Engineer: The target is an RCC1 domain-containing protein from Clostridioides difficile, and the binder is a 64-residue minibinder.

Target: GSSSYGQLGLGDTAGKRVFTRMNVENIKDVVCGKMHVVVLKNDGTVWNSGNNSNGQLGLGDTTNRNVFTKVDIDNVKDVICGSSHTFIIKNDDTVWACGLNTSGQLGLGDTTNKNVFTKVDIDNVK

Starting design: MNELLELYFKVVEENPKASHKTKAKFMRKILEAAQEVDTFEEALEKFNELAKEFRRDVAEDLAQ

Predicted complex (target, then binder):
Amino acid sequence: GSSSYGQLGLGDTAGKRVFTRMNVENIKDVVCGKMHVVVLKNDGTVWNSGNNSNGQLGLGDTTNRNVFTKVDIDNVKDVICGSSHTFIIKNDDTVWACGLNTSGQLGLGDTTNKNVFTKVDIDNVK
Amino acid sequence: MNELLELYFKVVEENPKASHKTKAKFMRKILEAAQEVDTFEEALEKFNELAKEFRRDVAEDLAQ
């Protein structure tokens, strides 16, 4: 409703409020989980936003982000989201995962959530 | 930017049956439109148009 915009404070800004631009130019792909968004740029960098209570943004913590935030990884060629977890594939074809893992959904052989992208050992799970 | 992301998540929560693919299309269009505008009013107009498209996409997906 109308209160959403007034409560966010934008209705009070006179004239020259510079709308903060999204820092996500040169987008290669966008994928979404239930409540988080992952953007892959053409330069191989990854920028995430949204829910992080399970570490699904891969930022080293469990704090939600309300802006797209660069992840400390690079050379990424593909991104995939589950509902509360994230996979990336690097240019060398290695697979890295973060997020909810209480059911072993990251394929790491354990059930501990990961808040940093953690390499999945594909050779051992063939 | 916070406002567009918050609005996105609000609309997506209101449409829990939306597929991840349809959500990603919606977010991609928001990101593209946001690069073209400098004011909240412009951003809100673009967002509202895209949200209508998103709701139509969700309805079409569910009808199949």
């Amino acid at each position: 409703g109308s209160s959403s915009y007034g409560q966010l404070g934008l209705g009070d800004t006179a004239g020259k409020r510079v709308f903060t631009r999204m820092n996500v130019e040169n987008i290669k792909d966008v994928v979404c989980g239930k409540m988080h968004v992952v953007v892959l740029k053409n330069d191989g960098t990854v920028w995430n936003s949204g829910n992080n209570s399970n570490g699904q943004l891969g930022l080293g913590d469990t704090t939600n982000r309300n802006v797209f935030t660069k992840v400390d990884i690079d050379n990424v060629k593909d991104v995939i989201c589950g509902s509360s977890h994230t996979f990336i594939i690097k240019n060398d074809d290695t697979v890295w995962a973060c997020g909810l893992n209480t059911s072993g959904q990251l394929g790491l052989g354990d059930t501990t959530n990961k808040n940093v992208f953690t390499k999945v050992d594909i050779d051992n799970v063939k | 930017m916070n406002e567009l992301l918050e609005l996105y998540f609000k609309v997506v929560e209101e449409n829990p049956k939306a597929s991840h693919k349809t959500k990603a299309k919606f977010m991609r269009k928001i990101l593209e439109a946001a690069q073209e505008v400098d004011t909240f009013e412009e951003a809100l107009e673009k967002f509202n148009e895209l949200a209508k498209e998103f709701r139509r996409d969700v309805a079409e997906d569910l009808a199949q």

How does it sit?

Analyst: Helices 1 and 2 lie across the target's strands and loops. Binder Leu5, Tyr8, Phe9, Met27 and Leu31 cover a largely hydrophobic surface that includes target Met22, Val30, Val37 and Phe68, while binder Asp38 forms a salt bridge with target Arg21. Every structure and binding effect here is computed, and none is measured.

Engineer: Is binding gained or reduced with L5K?

Analyst: Sharply reduced, by prediction. Leu5, in helix 1, rests against target Met22, Val67 and Phe68; with lysine, the binder finds no reliable placement. Burying a charge among those nonpolar side chains is probably costly.

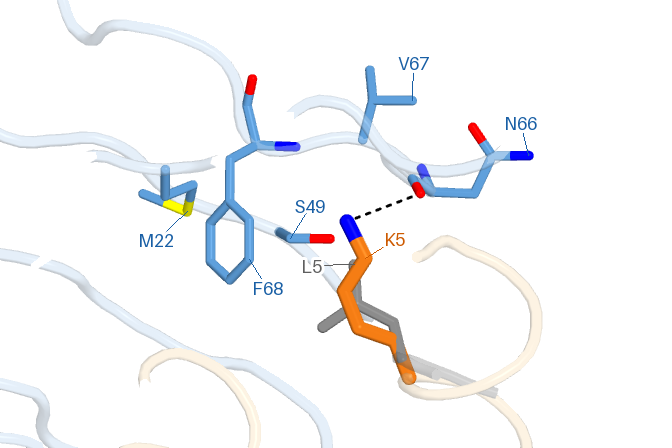
L5K beside target Met22, Val67 and Phe68, with the old side chain gray, the new one orange and target residues blue. Here and below, any dashes link polar atoms that lie close in one sampled model; a bond that most other predictions lack is treated as absent in the text.

Engineer: How do E13M, K23D, M27W and R28W together compare with the best design so far?

Analyst: They probably underperform it badly. Binder Glu13 meets target Met35, Lys23 meets Cys32, and Met27 and Arg28 share Val30. The variant's position is uncertain. Tryptophans could crowd this face of helix 2, but no single change can be blamed.

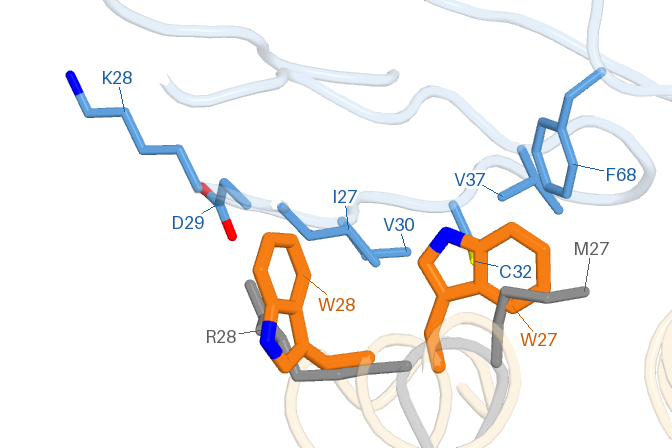
M27W and R28W, laid onto the earlier pose, near target Val30, Val37 and Phe68.

Engineer: What do L5F and D38T do to affinity?

Analyst: Predicted affinity decreases, and no dependable pose emerges. Phenylalanine stays hydrophobic but may fit Leu5's space poorly, while threonine removes the loop's charge pairing with target Arg21. Either could be responsible.

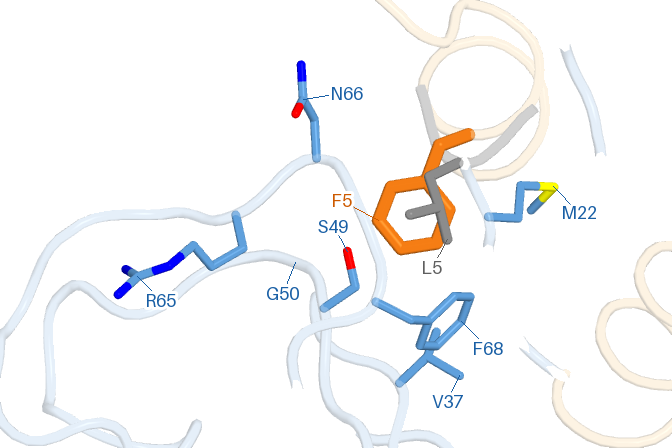
L5F near target Met22, Val37 and Phe68.

Engineer: I only have budget for variants that improve binding. Does L5A, L7M, Y8F and M27K qualify as a set?

Analyst: It doesn't; expected binding drops steeply, leaving the pose unresolved. Binder Leu7 has no steady contact, and Tyr8 touches target Val37. Likelier suspects are alanine, which leaves Leu5's space underfilled, and lysine, which brings charge to target Val30 and Val37.

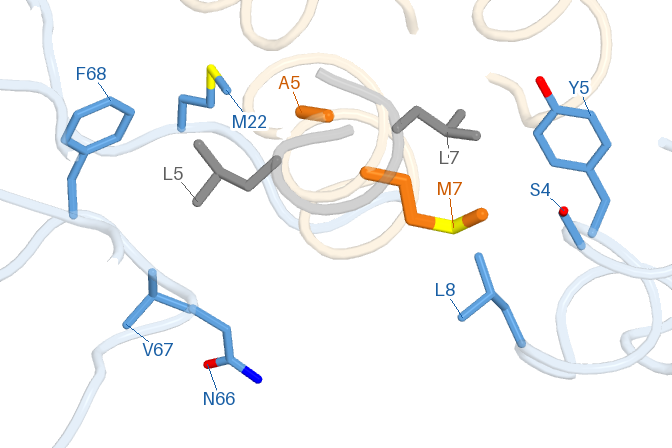
L7M and L5A, laid onto the earlier pose, near target Met22, Val67 and Phe68.

Engineer: Is F9Y an upgrade for binding?

Analyst: Yes, a predicted upgrade, and it becomes the best design so far. The ring in helix 1 keeps its contacts with target Met35, His36, Val37 and Gly50. Tyrosine adds hydrogen bonds to Ser49 and to the backbone of Val37, Ser49 and Gly50, suggesting that its hydroxyl suits the polar groups here. Binder Asn2 also gains a hydrogen bond to target Thr20's backbone.

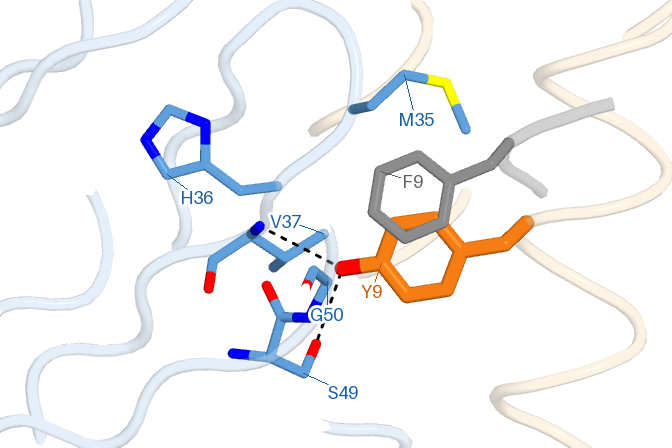
F9Y among target Met35, His36, Val37, Ser49 and Gly50.

Engineer: Starting from there, is binding gained or reduced with L5Y and Q35G?

Analyst: Greatly reduced in the prediction, with no trustworthy pose. Tyrosine may be too bulky for Leu5's niche, which now includes target Ser49 and Asn66. Glycine removes the side chain that hydrogen-bonds to target Val24's backbone and could loosen helix 2.

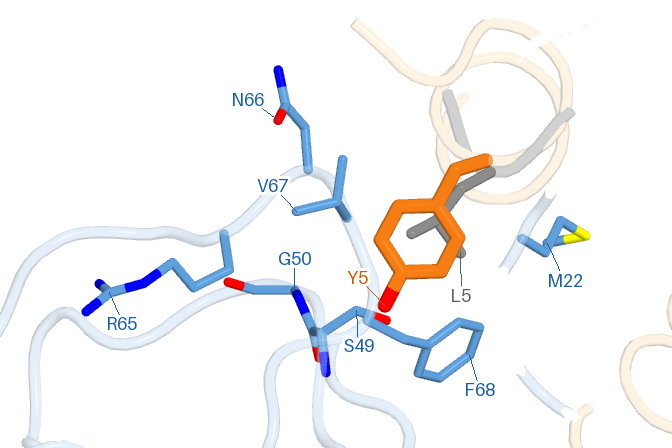
L5Y, laid onto the earlier pose, near target Met22, Ser49, Asn66 and Phe68.

Engineer: How do M1P, Y8F, V12I and D57E compare with the best design so far?

Analyst: They probably outperform it, so all four carry forward. In helix 1, Ile12 settles against target Met35, which valine only grazed, and Phe8 keeps the Val37 contact. Pro1 touches target Asn66 less than methionine did, position 57 makes no steady contact, and binder Ile30 loses target Met22. Isoleucine's extra reach may help, but it isn't isolated.

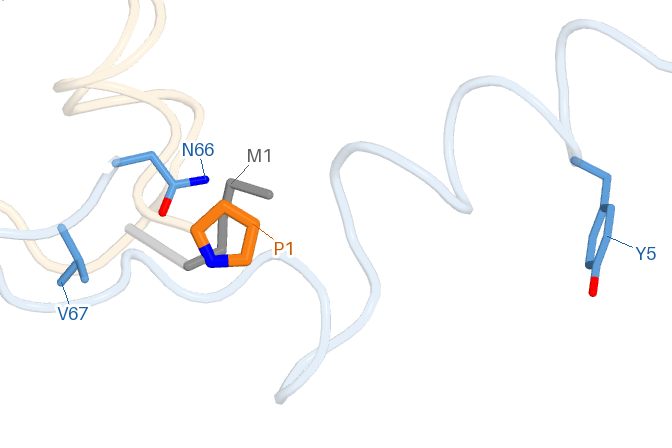
M1P near target Tyr5, Asn66 and Val67.

Engineer: What do Y9F and H20D do to affinity?

Analyst: They have no discernible effect on predicted affinity, so neither is kept. Phe9 retains the ring contacts without the hydrogen bonds. Asp20, in helix 2, still touches target Cys32 but loses histidine's bond to its backbone and the Gly33 contact. Elsewhere, binder Ile30 and Leu31 gain contacts while Ile12 and Ala24 lose some. That repacking may compensate; either way, those hydrogen bonds appear dispensable here.

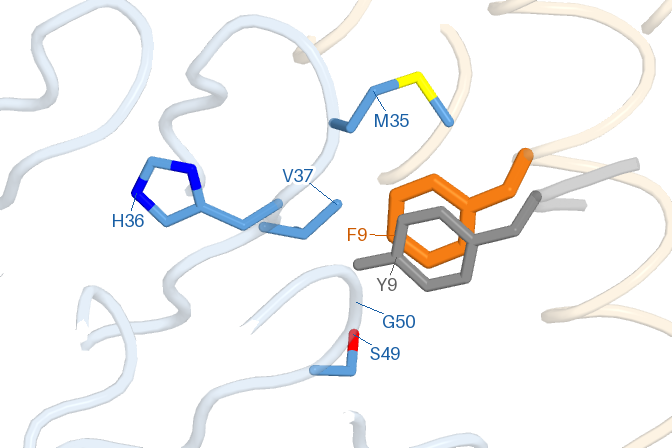
Y9F among target Met35, His36, Val37, Ser49 and Gly50.

Engineer: Does the combination of H20Q, A34I, T39V and A43D earn a place in my budget?

Analyst: It doesn't; modelled binding falls heavily and the placement becomes unreliable. Besides replacing His20 at target Cys32, it alters the residues around target Phe19, which binder Ala34 and Ala43 touch and Thr39 brushes. Added bulk or charge beside that ring is a plausible cause.

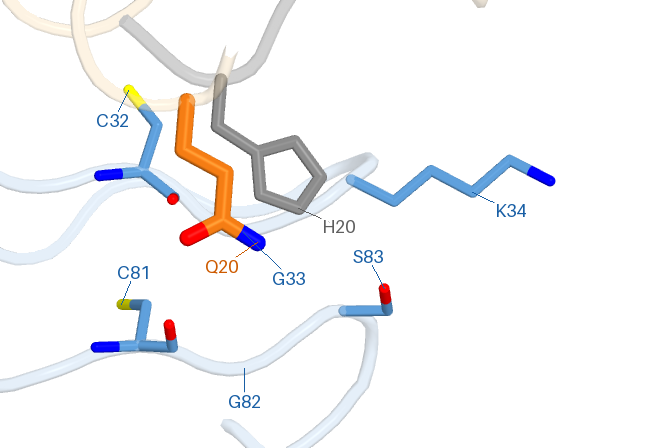
H20Q near target Cys32, Gly33 and Gly82.

Engineer: Are E13M and M27F an upgrade?

Analyst: No, a large predicted downgrade, without a settled pose. Flexible Met27 fits against target Val30, Val37 and Phe68, where a rigid ring may not. But E13M, beside target Met35, accompanied the tryptophan at 27 as well, so it remains a suspect.

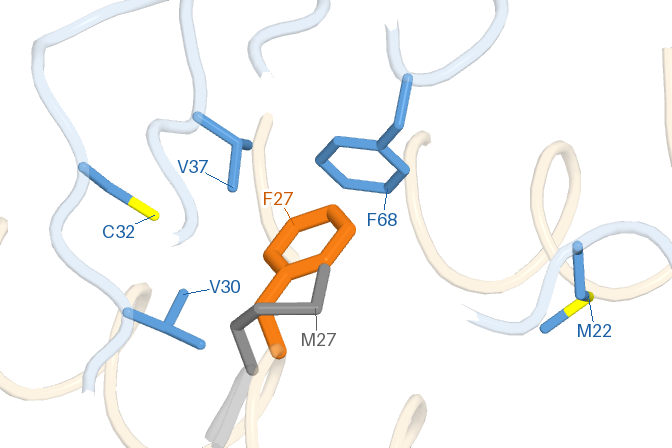
M27F near target Val30, Val37 and Phe68.

Engineer: Is binding gained or reduced with P1L, N2R, F8T and Y9F?

Analyst: Much reduced, as computed, and the binder can't be placed with confidence. Pro1 only skims target Asn66, and Y9F was tolerated alongside H20D. That points tentatively to replacing Asn2, which hydrogen-bonds with target Thr20 and Asn66, or removing Phe8's ring from target Val37.

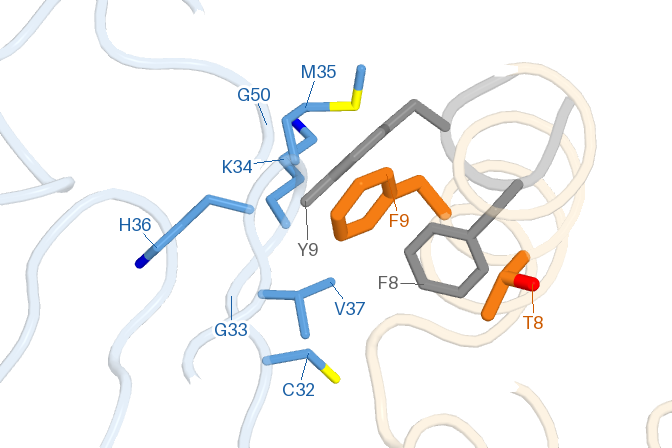
Y9F and F8T near target Met35, His36 and Val37.

Engineer: How do T22L and A59E compare with the best design so far?

Analyst: They probably outperform it, and both are kept. Neither position, in helices 2 and 3, steadily touches the target before or after, and binder Lys23 loses a hydrogen bond to target Gly33's backbone. The contacts don't explain the gain, though leucine's greater helix preference might contribute.

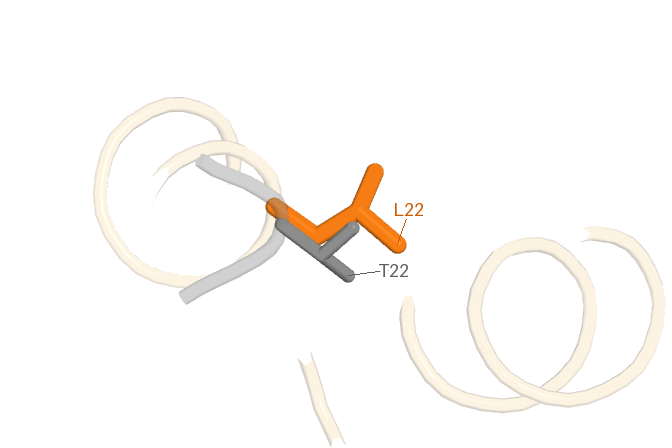
T22L, with no target residue close enough to draw.

Engineer: What do E6M and A34E do to affinity?

Analyst: Expected affinity decreases sharply, with no credible pose. Binder Glu6 only brushes target Asn66, whereas Ala34 sits against target Phe19 and hydrogen-bonds to Arg21 through its backbone. A long, charged side chain may suit that spot poorly.

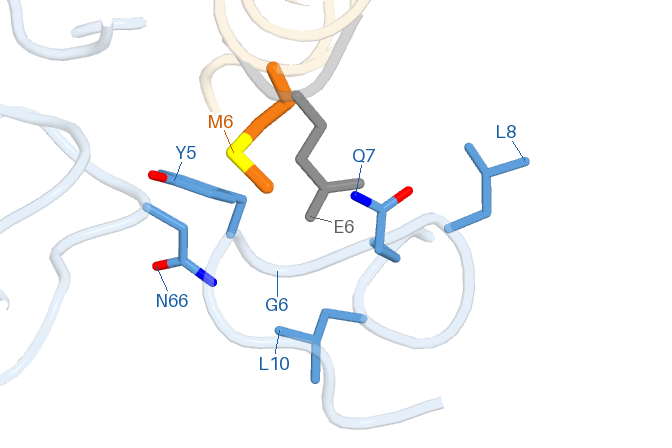
E6M, laid onto the earlier pose, near target Tyr5, Gln7 and Asn66.

Engineer: Does A33S qualify for my budget?

Analyst: It doesn't; predicted binding goes down. Neither alanine nor serine makes steady target contact, and binder Arg28 even gains a hydrogen bond to target Lys28's backbone. The interface offers no explanation, but serine may weaken helix 2.

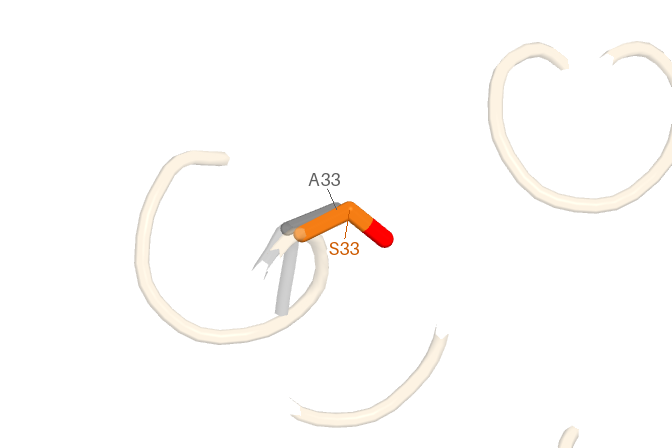
A33S, with no target residue near enough to show.

Engineer: Are L5N and Y9Q an upgrade?

Analyst: No, a severe downgrade in the prediction, and the pose is undetermined. Both put polar amides at central positions in helix 1, probably giving up leucine's fit against target Met22 and Phe68 and the ring's against Met35 and Val37.

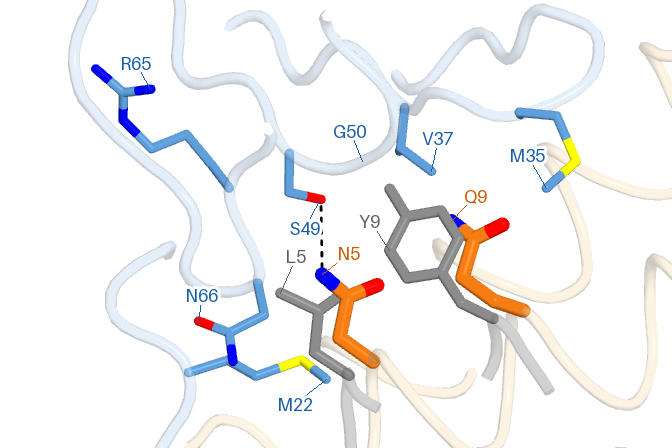
Y9Q and L5N near target Met22, Met35, Val37 and Ser49.

Engineer: Is binding gained or reduced with A34E and L62A?

Analyst: Strongly reduced, by prediction. Glu34 keeps target Phe19 and adds contact and a hydrogen bond with Thr20, but the bond to Arg21 disappears. Binder Asn2 also loses its backbone bond with target Asn66, Glu3 its salt bridge with Arg17, and Leu4 its contact with Met22. Position 62 has no steady contact either way. Glutamate may shift the binder, though neither design containing it isolates it.

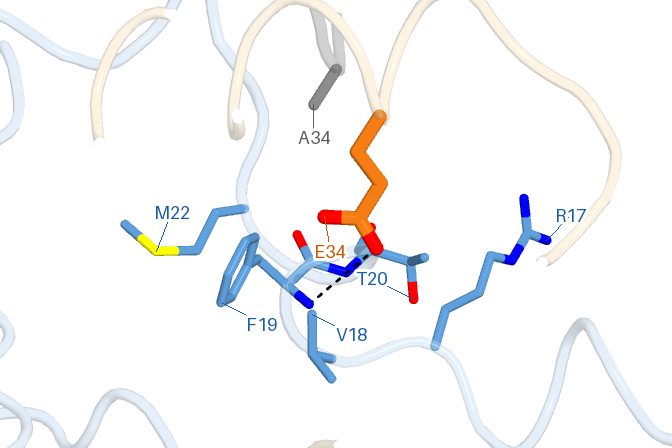
A34E near target Arg17, Phe19, Thr20 and Met22.

Engineer: Which design is best overall?

Analyst: The one carrying M1P, Y8F, F9Y, V12I, T22L, D57E and A59E. It has a confidently modelled interface and is predicted to bind far better than the start.

Final design: PNELLELFYKVIEENPKASHKLKAKFMRKILEAAQEVDTFEEALEKFNELAKEFRREVEEDLAQ

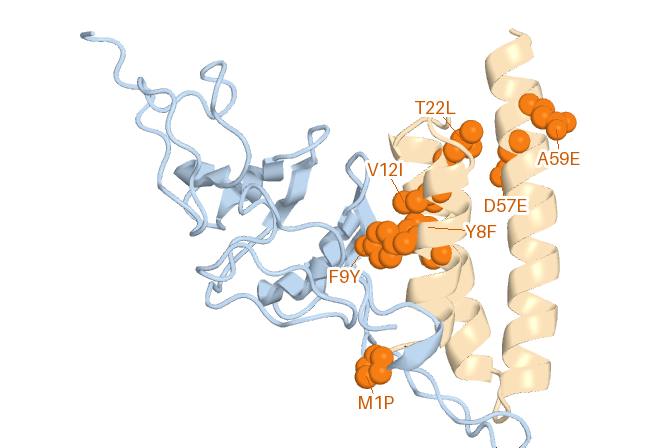
The final complex, with the target pale blue, the binder pale orange and side chains that differ from the start as orange spheres.

Engineer: What does this target want from a binder?

Analyst: The predictions favor a close-fitting hydrophobic core. On helix 1, that means leucine at 5 against target Met22, Val67 and Phe68, and aromatic rings at 8 and 9 over Val37. Tyrosine at 9 helps as a lone change, although phenylalanine holds level when paired with H20D. Ile12 reaches target Met35, and on helix 2, Met27 and Leu31 extend the core across target Val30, Met22 and Ile27.

At the edges, they favor small alanines at 34 and 43 beside target Phe19, and retain Asn2's hydrogen bonds and the salt bridges from Glu3 and Asp38 to target Arg17 and Arg21. They disfavor replacing Leu5, putting rings or charge at 27, and enlarging Ala34, though apart from L5K that evidence comes from combined changes. Positions away from the interface count too: alanine is preferred to serine at 33, possibly because it keeps the helix firm.